A helical minibinder for the molybdopterin synthase sulfur carrier subunit

An isoleucine in a loop near the end of the chain is the landmark of this site on the molybdopterin synthase sulfur carrier subunit from Pleocyemata. Two helices of a 66-residue minibinder meet at its side chain, and one of them also runs across the neighbouring strands. All structures and outcomes described here are computed predictions, and none has been tested by experiment.

Target sequence: MTEREVSVTVLFFAGARDLAGVERATVTLTASTTPEQLLTEVVRSFGEITNIRDSLIISLNQEYCEPGQGLELSNGDEIAIIPPISGGNIHQ

Starting binder sequence: SNSDALFAYVSSKLAVRIFLALKKGKIDEKEYEEKYAKIMKETKDPDGRIKKVKELLEEVKAAAAQ

Here is the predicted structure of the unmutated complex.
């Protein structure tokens, strides 16, 4: 069965933005997905974020996505890729 | 553990709210990152950390709503 694909806007924040080299991009993604599968597809286009991918937090249309959450994407959706908050302690 | 999972959940929600509020120009990123760092430096018990991160999350949400 062929998976349906959609065109979404991906926003990269902070260290993810620095590694991706852009603040935003239009990306074609599988519509029925999870945060983990979504990141796998994004990394194919933005391989520079691979080393931090396991720490990244995903939001869909400004709402936090839990690990393993089933997502149904639509054309024009907004995905934010957000690194965890930096602590001010040891070796930031 | 139950506390570790809850902390990760509230901290991730905080990160989402901080960065979305930054995109709207409503808050200063460094201010809230420093507040988070202070919580982690000064509060060592997990339940205390969860409480303070929840309070910070509400502060960011309130700032973003203006």
């Amino acid at each position: 069965m062929t998976e349906r694909e959609v065109s979404v806007t991906v926003l990269f924040f902070a260290g993810a933005r620095d590694l991706a080299g852009v603040e935003r991009a239009t990306v074609t993604l599988t519509a029925s997905t999870t945060p983990e599968q979504l990141l796998t597809e994004v990394v194919r286009s933005f391989g520079e974020i691979t080393n931090i991918r396991d720490s990244l937090i995903i939001s869909l249309n400004q709402e936090y996505c839990e690990p393993g959450q089933g997502l149904e994407l639509s054309n024009g959706d907004e995905i934010a890729i957000i690194p965890p908050i930096s602590g001010g302690n040891i070796h930031q | 553990s139950n506390s570790d999972a809850l902390f990760a959940y509230v901290s991730s929600k905080l990160a989402v709210r901080i960065f979305l509020a930054l995109k709207k120009g409503k808050i200063d990123e460094k201010e809230y990152e420093e507040k988070y760092a202070k919580i982690m430096k000064e509060t060592k018990d997990p339940d205390g950390r969860i409480k303070k991160v929840k309070e910070l999350l509400e502060e960011v949400k309130a700032a973003a709503a203006q």

That isoleucine, target Ile85, is met by Leu14 and Ala15 of the binder's first helix and Tyr36 of its second. Elsewhere on the first helix, Tyr9, Ser12, Lys13 and Val16 gather around target Tyr64, while binder Phe19 and Lys23 reach target Phe13. Each trial edits the best design so far, called the parent sequence, and is compared with it.

Trial 1. For Ile18 to Val with Phe19 to His, both in the binder's first helix, the predicted change in binding is a large decrease. In the parent sequence, Ile18 only grazes target Ile85, whereas Phe19 rests against target Phe13, Ala14 and Ile82. The variant cannot be placed reliably on the target. A polar imidazole ring may suit this nonpolar patch poorly, but its effect cannot be separated from that of shortening residue 18. Neither edit is kept.

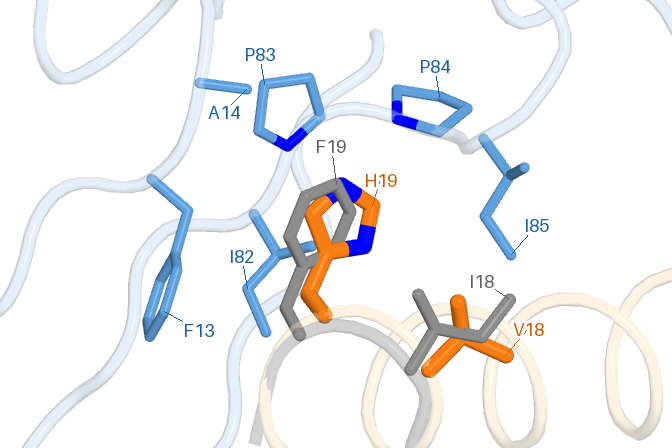
Binder Phe19 to His and Ile18 to Val near target Phe13, Ala14, Ile82 and Ile85, with old side chains in gray, new ones in orange and target residues in blue. Each close-up shows one of several predicted models, with close polar atoms joined by dashes; only those that persist from model to model count as bonds in the text.

Trial 2. The computed affinity of the variant with Glu33 to Lys and Lys41 to Ser, set against the parent sequence, comes out ahead. Both positions lie in the binder's second helix. Glu33 brushes target Ile85 and Ser86, the new lysine brushes only Ile85, and residue 41 has no lasting contact in either form. These contacts do not explain the gain, and neither edit can be credited alone. Both are carried forward.

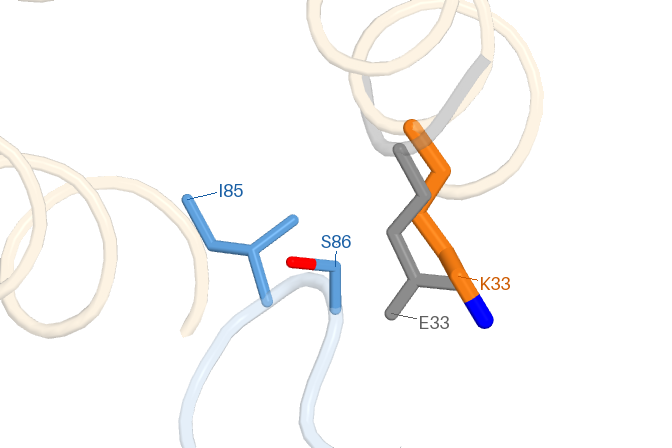
Binder Glu33 to Lys beside target Ile85 and Ser86.

Trial 3. Modelled affinity for the target after Lys23 to Phe, in the first helix, is reduced. The lysine lies against target Leu11 and Phe13, close to the like charge of target Arg24. Phenylalanine keeps both nonpolar partners and removes that apparent repulsion, so the contacts leave the loss unexplained. A flexible chain may simply fit here better than a rigid ring. The binder keeps Lys23.

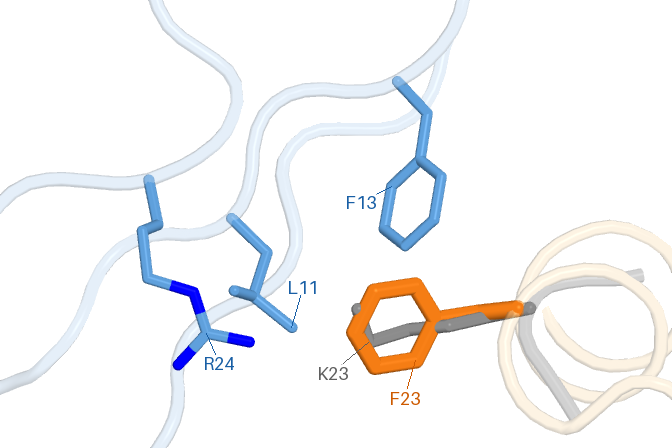
Binder Lys23 to Phe with target Leu11, Phe13 and Arg24.

Trial 4. Put simply, Val16 to Ala is predicted to make this binder stick to the target far less tightly. Val16 sits midway along the first helix and touches target Ser59, Tyr64 and Ile82, linking the strands to the tyrosine's loop. With alanine, no dependable bound arrangement emerges. Removing two methyl groups probably leaves a gap at the centre of the interface, and the edit is dropped.

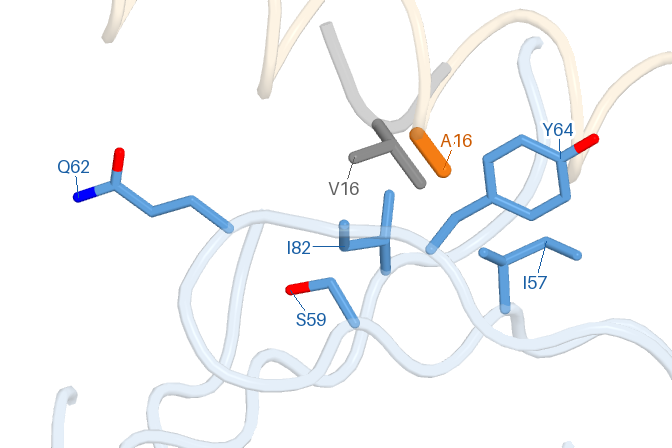
Binder Val16 to Ala among target Ile57, Ser59, Tyr64 and Ile82.

Trial 5. The model estimates that Val16 to Lys with Lys33 to Tyr greatly diminishes binding. The parent sequence has Val16 seated among target Ser59, Tyr64 and Ile82, and Lys33 just reaching target Ile85; the variant's contacts are too uncertain to describe. Burying a long, charged side chain in the valine's place is a likely cost, although the tyrosine may contribute. Both edits are set aside.

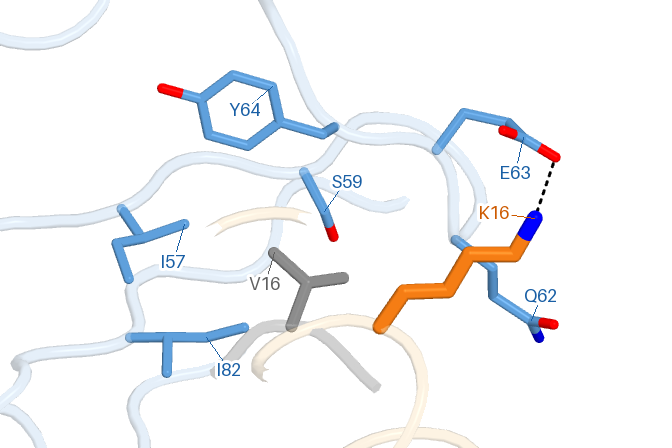
Binder Val16 to Lys among target Ser59, Glu63, Tyr64 and Ile82.

Trial 6. For Ala15 to Ile, the expected change in binding is a large decrease. This first-helix alanine presses its methyl group against target Ile85, and the isoleucine variant finds no convincing position on the target. Extra hydrocarbon helps only where there is room for it, and a branched side chain here probably holds the helix away from the loop. Ala15 stays.

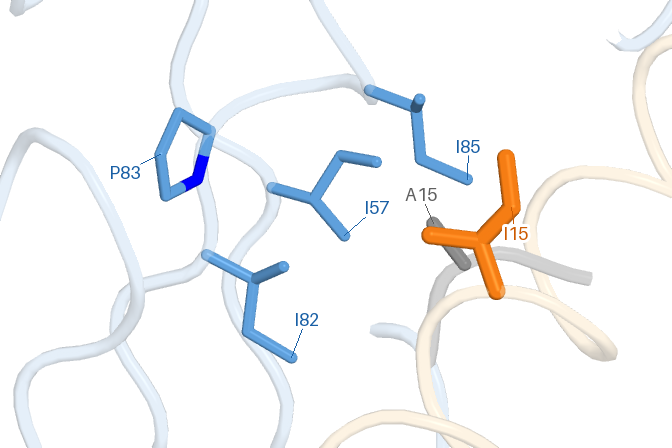
Binder Ala15 to Ile near target Ile57, Ile82, Pro83 and Ile85.

Trial 7. The predicted affinity of the Arg17 to Ser variant comes out behind that of the parent sequence. From the first helix, Arg17 forms a hydrogen bond to the backbone of target Gln62 and a salt bridge with target Glu63. Serine, short and uncharged, keeps neither. A new salt bridge appears between binder Lys23 and target Glu78, but it seems not to make up the loss. The arginine is retained.

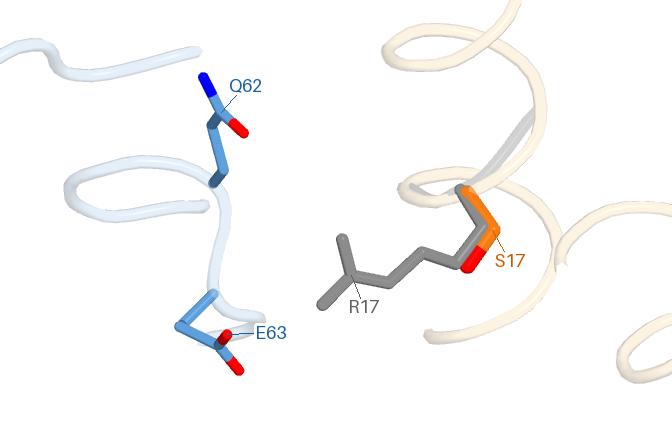
Binder Arg17 to Ser beside target Gln62 and Glu63.

Trial 8. Computed affinity after Tyr36 to Leu, in the second helix, is sharply reduced. Tyrosine leans on target Ile85, and leucine keeps that contact while also reaching target Gly88, so no lost partner accounts for the result. The broad aromatic ring may cover the loop better, or help hold the binder's helices in position. The edit is not kept.

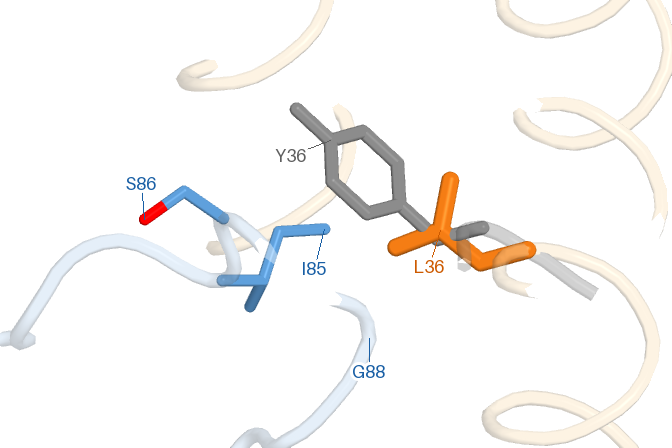
Binder Tyr36 to Leu with target Ile85, Ser86 and Gly88.

Trial 9. In plain terms, Leu20 to Phe is expected to make the binder hold the target more tightly. Leucine at this first-helix position meets only target Gln62. Phenylalanine preserves that contact and extends to target Leu11, Phe13 and Ala80 on the strands, while binder Lys23 gives up its contact with Leu11. The larger ring appears to cover nonpolar surface that leucine leaves open. Phe20 joins the parent sequence.

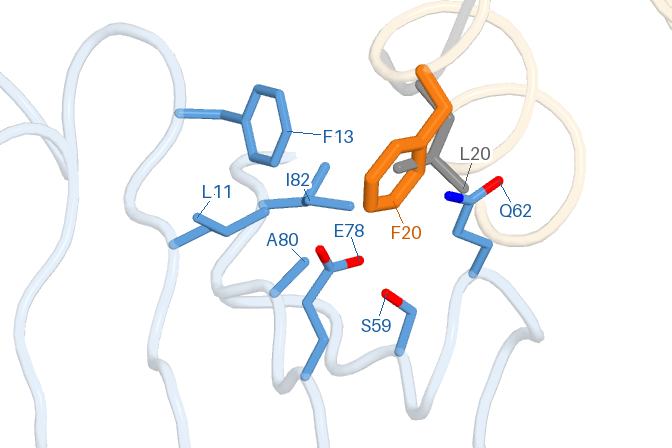
Binder Leu20 to Phe among target Leu11, Phe13, Gln62 and Ala80.

Trial 10. By the model's estimate, Phe7 to Ser with Phe19 to Asp, both in the first helix, weakens binding severely. Phe7 has no regular partner on the target, whereas Phe19 covers target Phe13, Ala14 and Ile82. No trustworthy complex is obtained for the variant. Stripping water from a carboxylate against this patch is probably costly, and losing Phe7 could also disturb the binder's own fold. Neither edit goes forward.

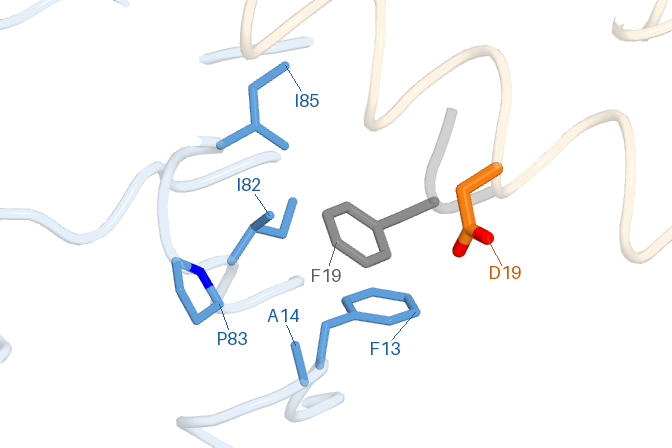
Binder Phe19 to Asp near target Phe13, Ala14 and Ile82.

Trial 11. For Ala15 to Gly with Lys24 to Gly, the modelled change in binding is a large decrease. Alanine's firm contact with target Ile85 gives way to glancing contacts with target Ile82 and Ile85. Binder Lys24, which in the current parent sequence donates a hydrogen bond to target Gln62, loses that link. Glycine also tends to destabilize helices, so lost contacts and a looser first helix may both matter. The parent sequence stands.

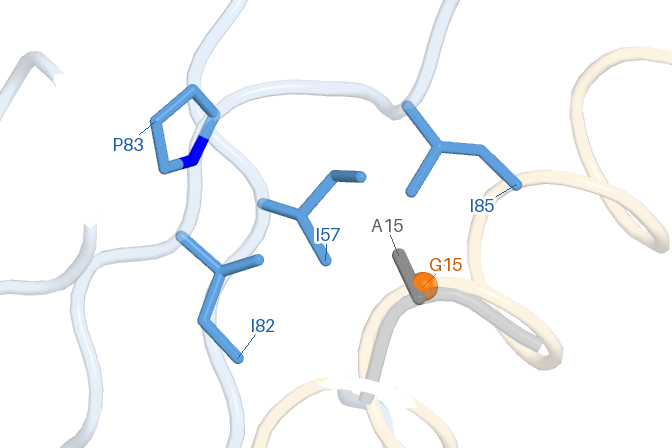
Binder Ala15 to Gly near target Ile57, Ile82, Pro83 and Ile85.

Trial 12. The variant with Ser12 to Arg and Tyr36 to Met, set against the parent sequence, comes out behind in predicted affinity. Arginine in the first helix touches the same target residues as serine, Ile57 and Tyr64. Methionine in the second only skims target Ile85, and binder Phe19 gains a contact with target Pro83. Poorer cover of Ile85 would fit the preference for tyrosine seen in trial 8, but the arginine's share is unknown. Both edits are dropped.

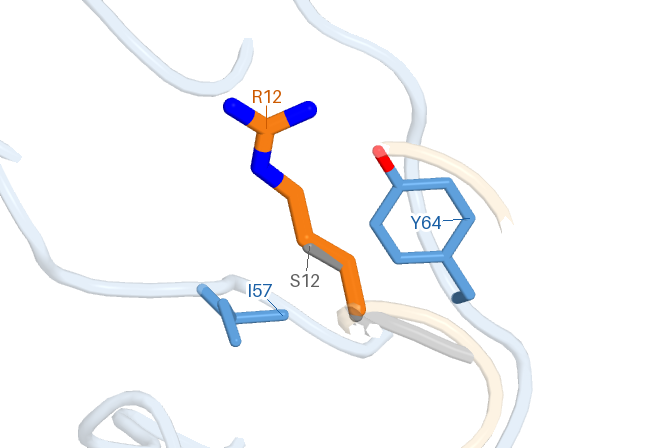
Binder Ser12 to Arg beside target Ile57 and Tyr64.

Trial 13. Expected affinity after Lys13 to Glu with Lys24 to Ala is greatly reduced. Of these first-helix lysines, Lys13 lies along target Tyr64 and Lys24 hydrogen-bonds to target Gln62; where the variant sits is uncertain. Alanine cannot make that hydrogen bond, and glutamate brings negative charge toward a target loop already carrying Glu63 and Glu66. Either could be responsible, and both lysines remain.

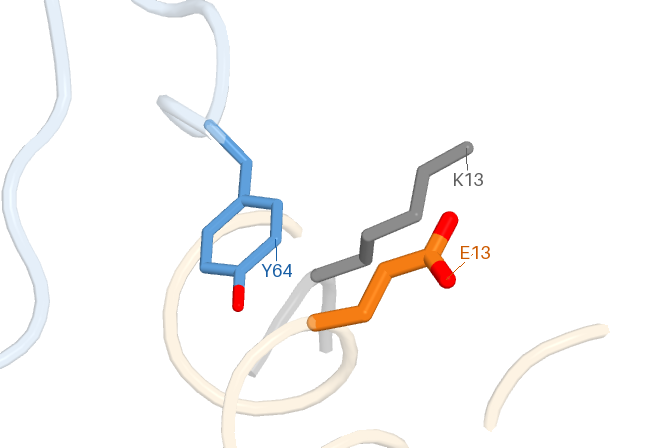
Binder Lys13 to Glu beside target Tyr64.

Trial 14. Put simply, Phe7 to Tyr with Arg17 to Leu is predicted to make the binder stick much less tightly. Residue 7 stays out of steady contact with either ring. Leucine at 17 forfeits the hydrogen bond to the backbone of target Gln62 and the salt bridge with target Glu63, as serine does in trial 7. That loss probably contributes, though the steeper fall cannot be assigned to either edit. Neither is kept.

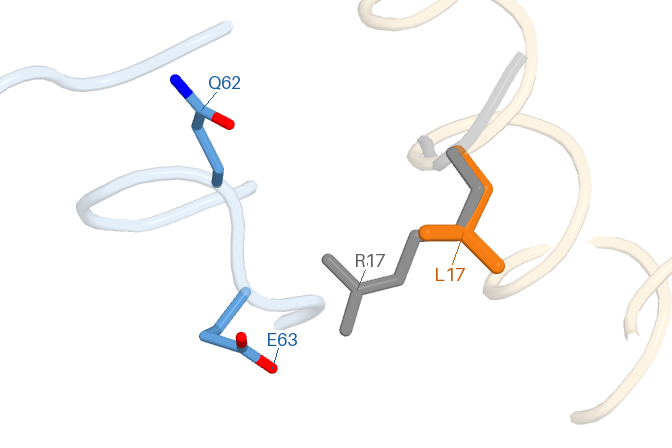
Binder Arg17 to Leu beside target Gln62 and Glu63.

Trial 15. The model estimates that Phe19 to Thr with Leu22 to Ala, both in the first helix, boosts binding. Threonine still meets target Phe13 and Ile82 but no longer Ala14, and residue 22 has no persistent target contact before or after. Elsewhere, binder Lys33 settles against target Ile85 and binder Phe20 loses target Leu11. The smaller side chains may let the binder seat itself a little differently, but neither edit is tested alone. In this setting, position 19 evidently does not need an aromatic ring. Both edits enter the parent sequence.

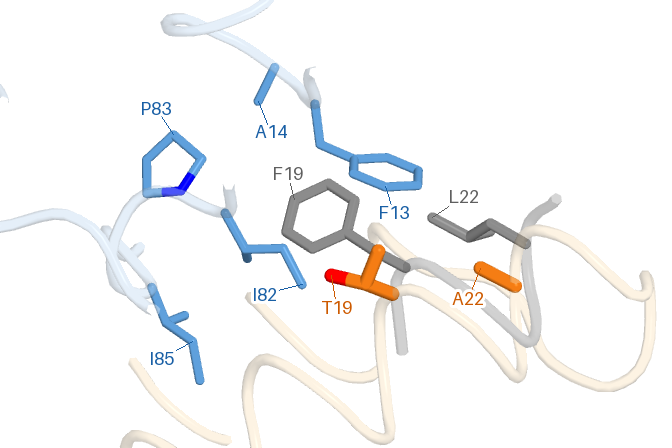
Binder Phe19 to Thr and Leu22 to Ala with target Phe13, Ala14, Ile82 and Ile85.

Trial 16. For Phe20 to Ile with Lys23 to Leu, the computed change in binding is a large decrease. Phe20 spans target Phe13, Gln62 and Ala80, whereas isoleucine reaches only Gln62, like the earlier leucine. Residue 23 touches target Phe13 in both forms. Withdrawal of the ring from the strands is a plausible cause, although trial 3 suggests that replacing Lys23 can carry its own cost. The parent sequence is unchanged.

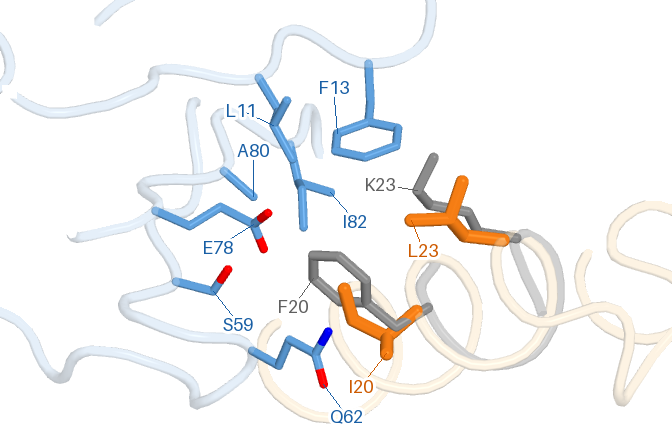
Binder Phe20 to Ile and Lys23 to Leu with target Leu11, Phe13, Gln62 and Ala80.

The best design in the series is the variant from trial 15, whose predicted binding is far better than that of the start and whose interface is modelled with confidence. It carries Phe19 to Thr, Leu20 to Phe, Leu22 to Ala, Glu33 to Lys and Lys41 to Ser.

Final binder sequence: SNSDALFAYVSSKLAVRITFAAKKGKIDEKEYKEKYAKIMSETKDPDGRIKKVKELLEEVKAAAAQ

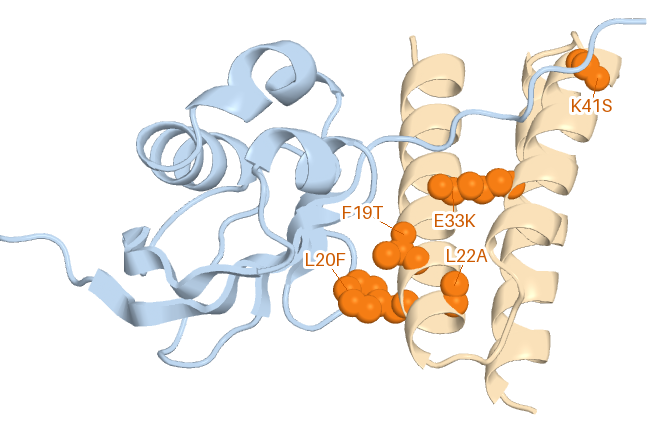
The whole final complex, with the target in pale blue, the binder in pale orange and the side chains that differ from the start as orange spheres.

Against this target, the predictions favor a closely fitted nonpolar centre. On the binder, that means a small alanine at 15 and an aromatic tyrosine at 36 against target Ile85, valine at 16 beside target Ser59 and Tyr64, and phenylalanine at 20 reaching target Phe13 and Ala80. At binder position 19 they favor compact, neutral threonine when it is paired with alanine at 22.

Around that centre, they favor long, positively charged binder side chains. The clearest cases are Arg17 facing target Gln62 and Glu63, and Lys23 beside target Phe13, while support for binder Lys13, Lys24 and Lys33 comes only from paired edits. Single edits argue against bulk at 15, a smaller residue at 16, serine at 17, phenylalanine at 23 and leucine at 36. Paired edits argue, less directly, against charge at 16 or 19, histidine at 19, an acid at 13 and glycine within the first helix.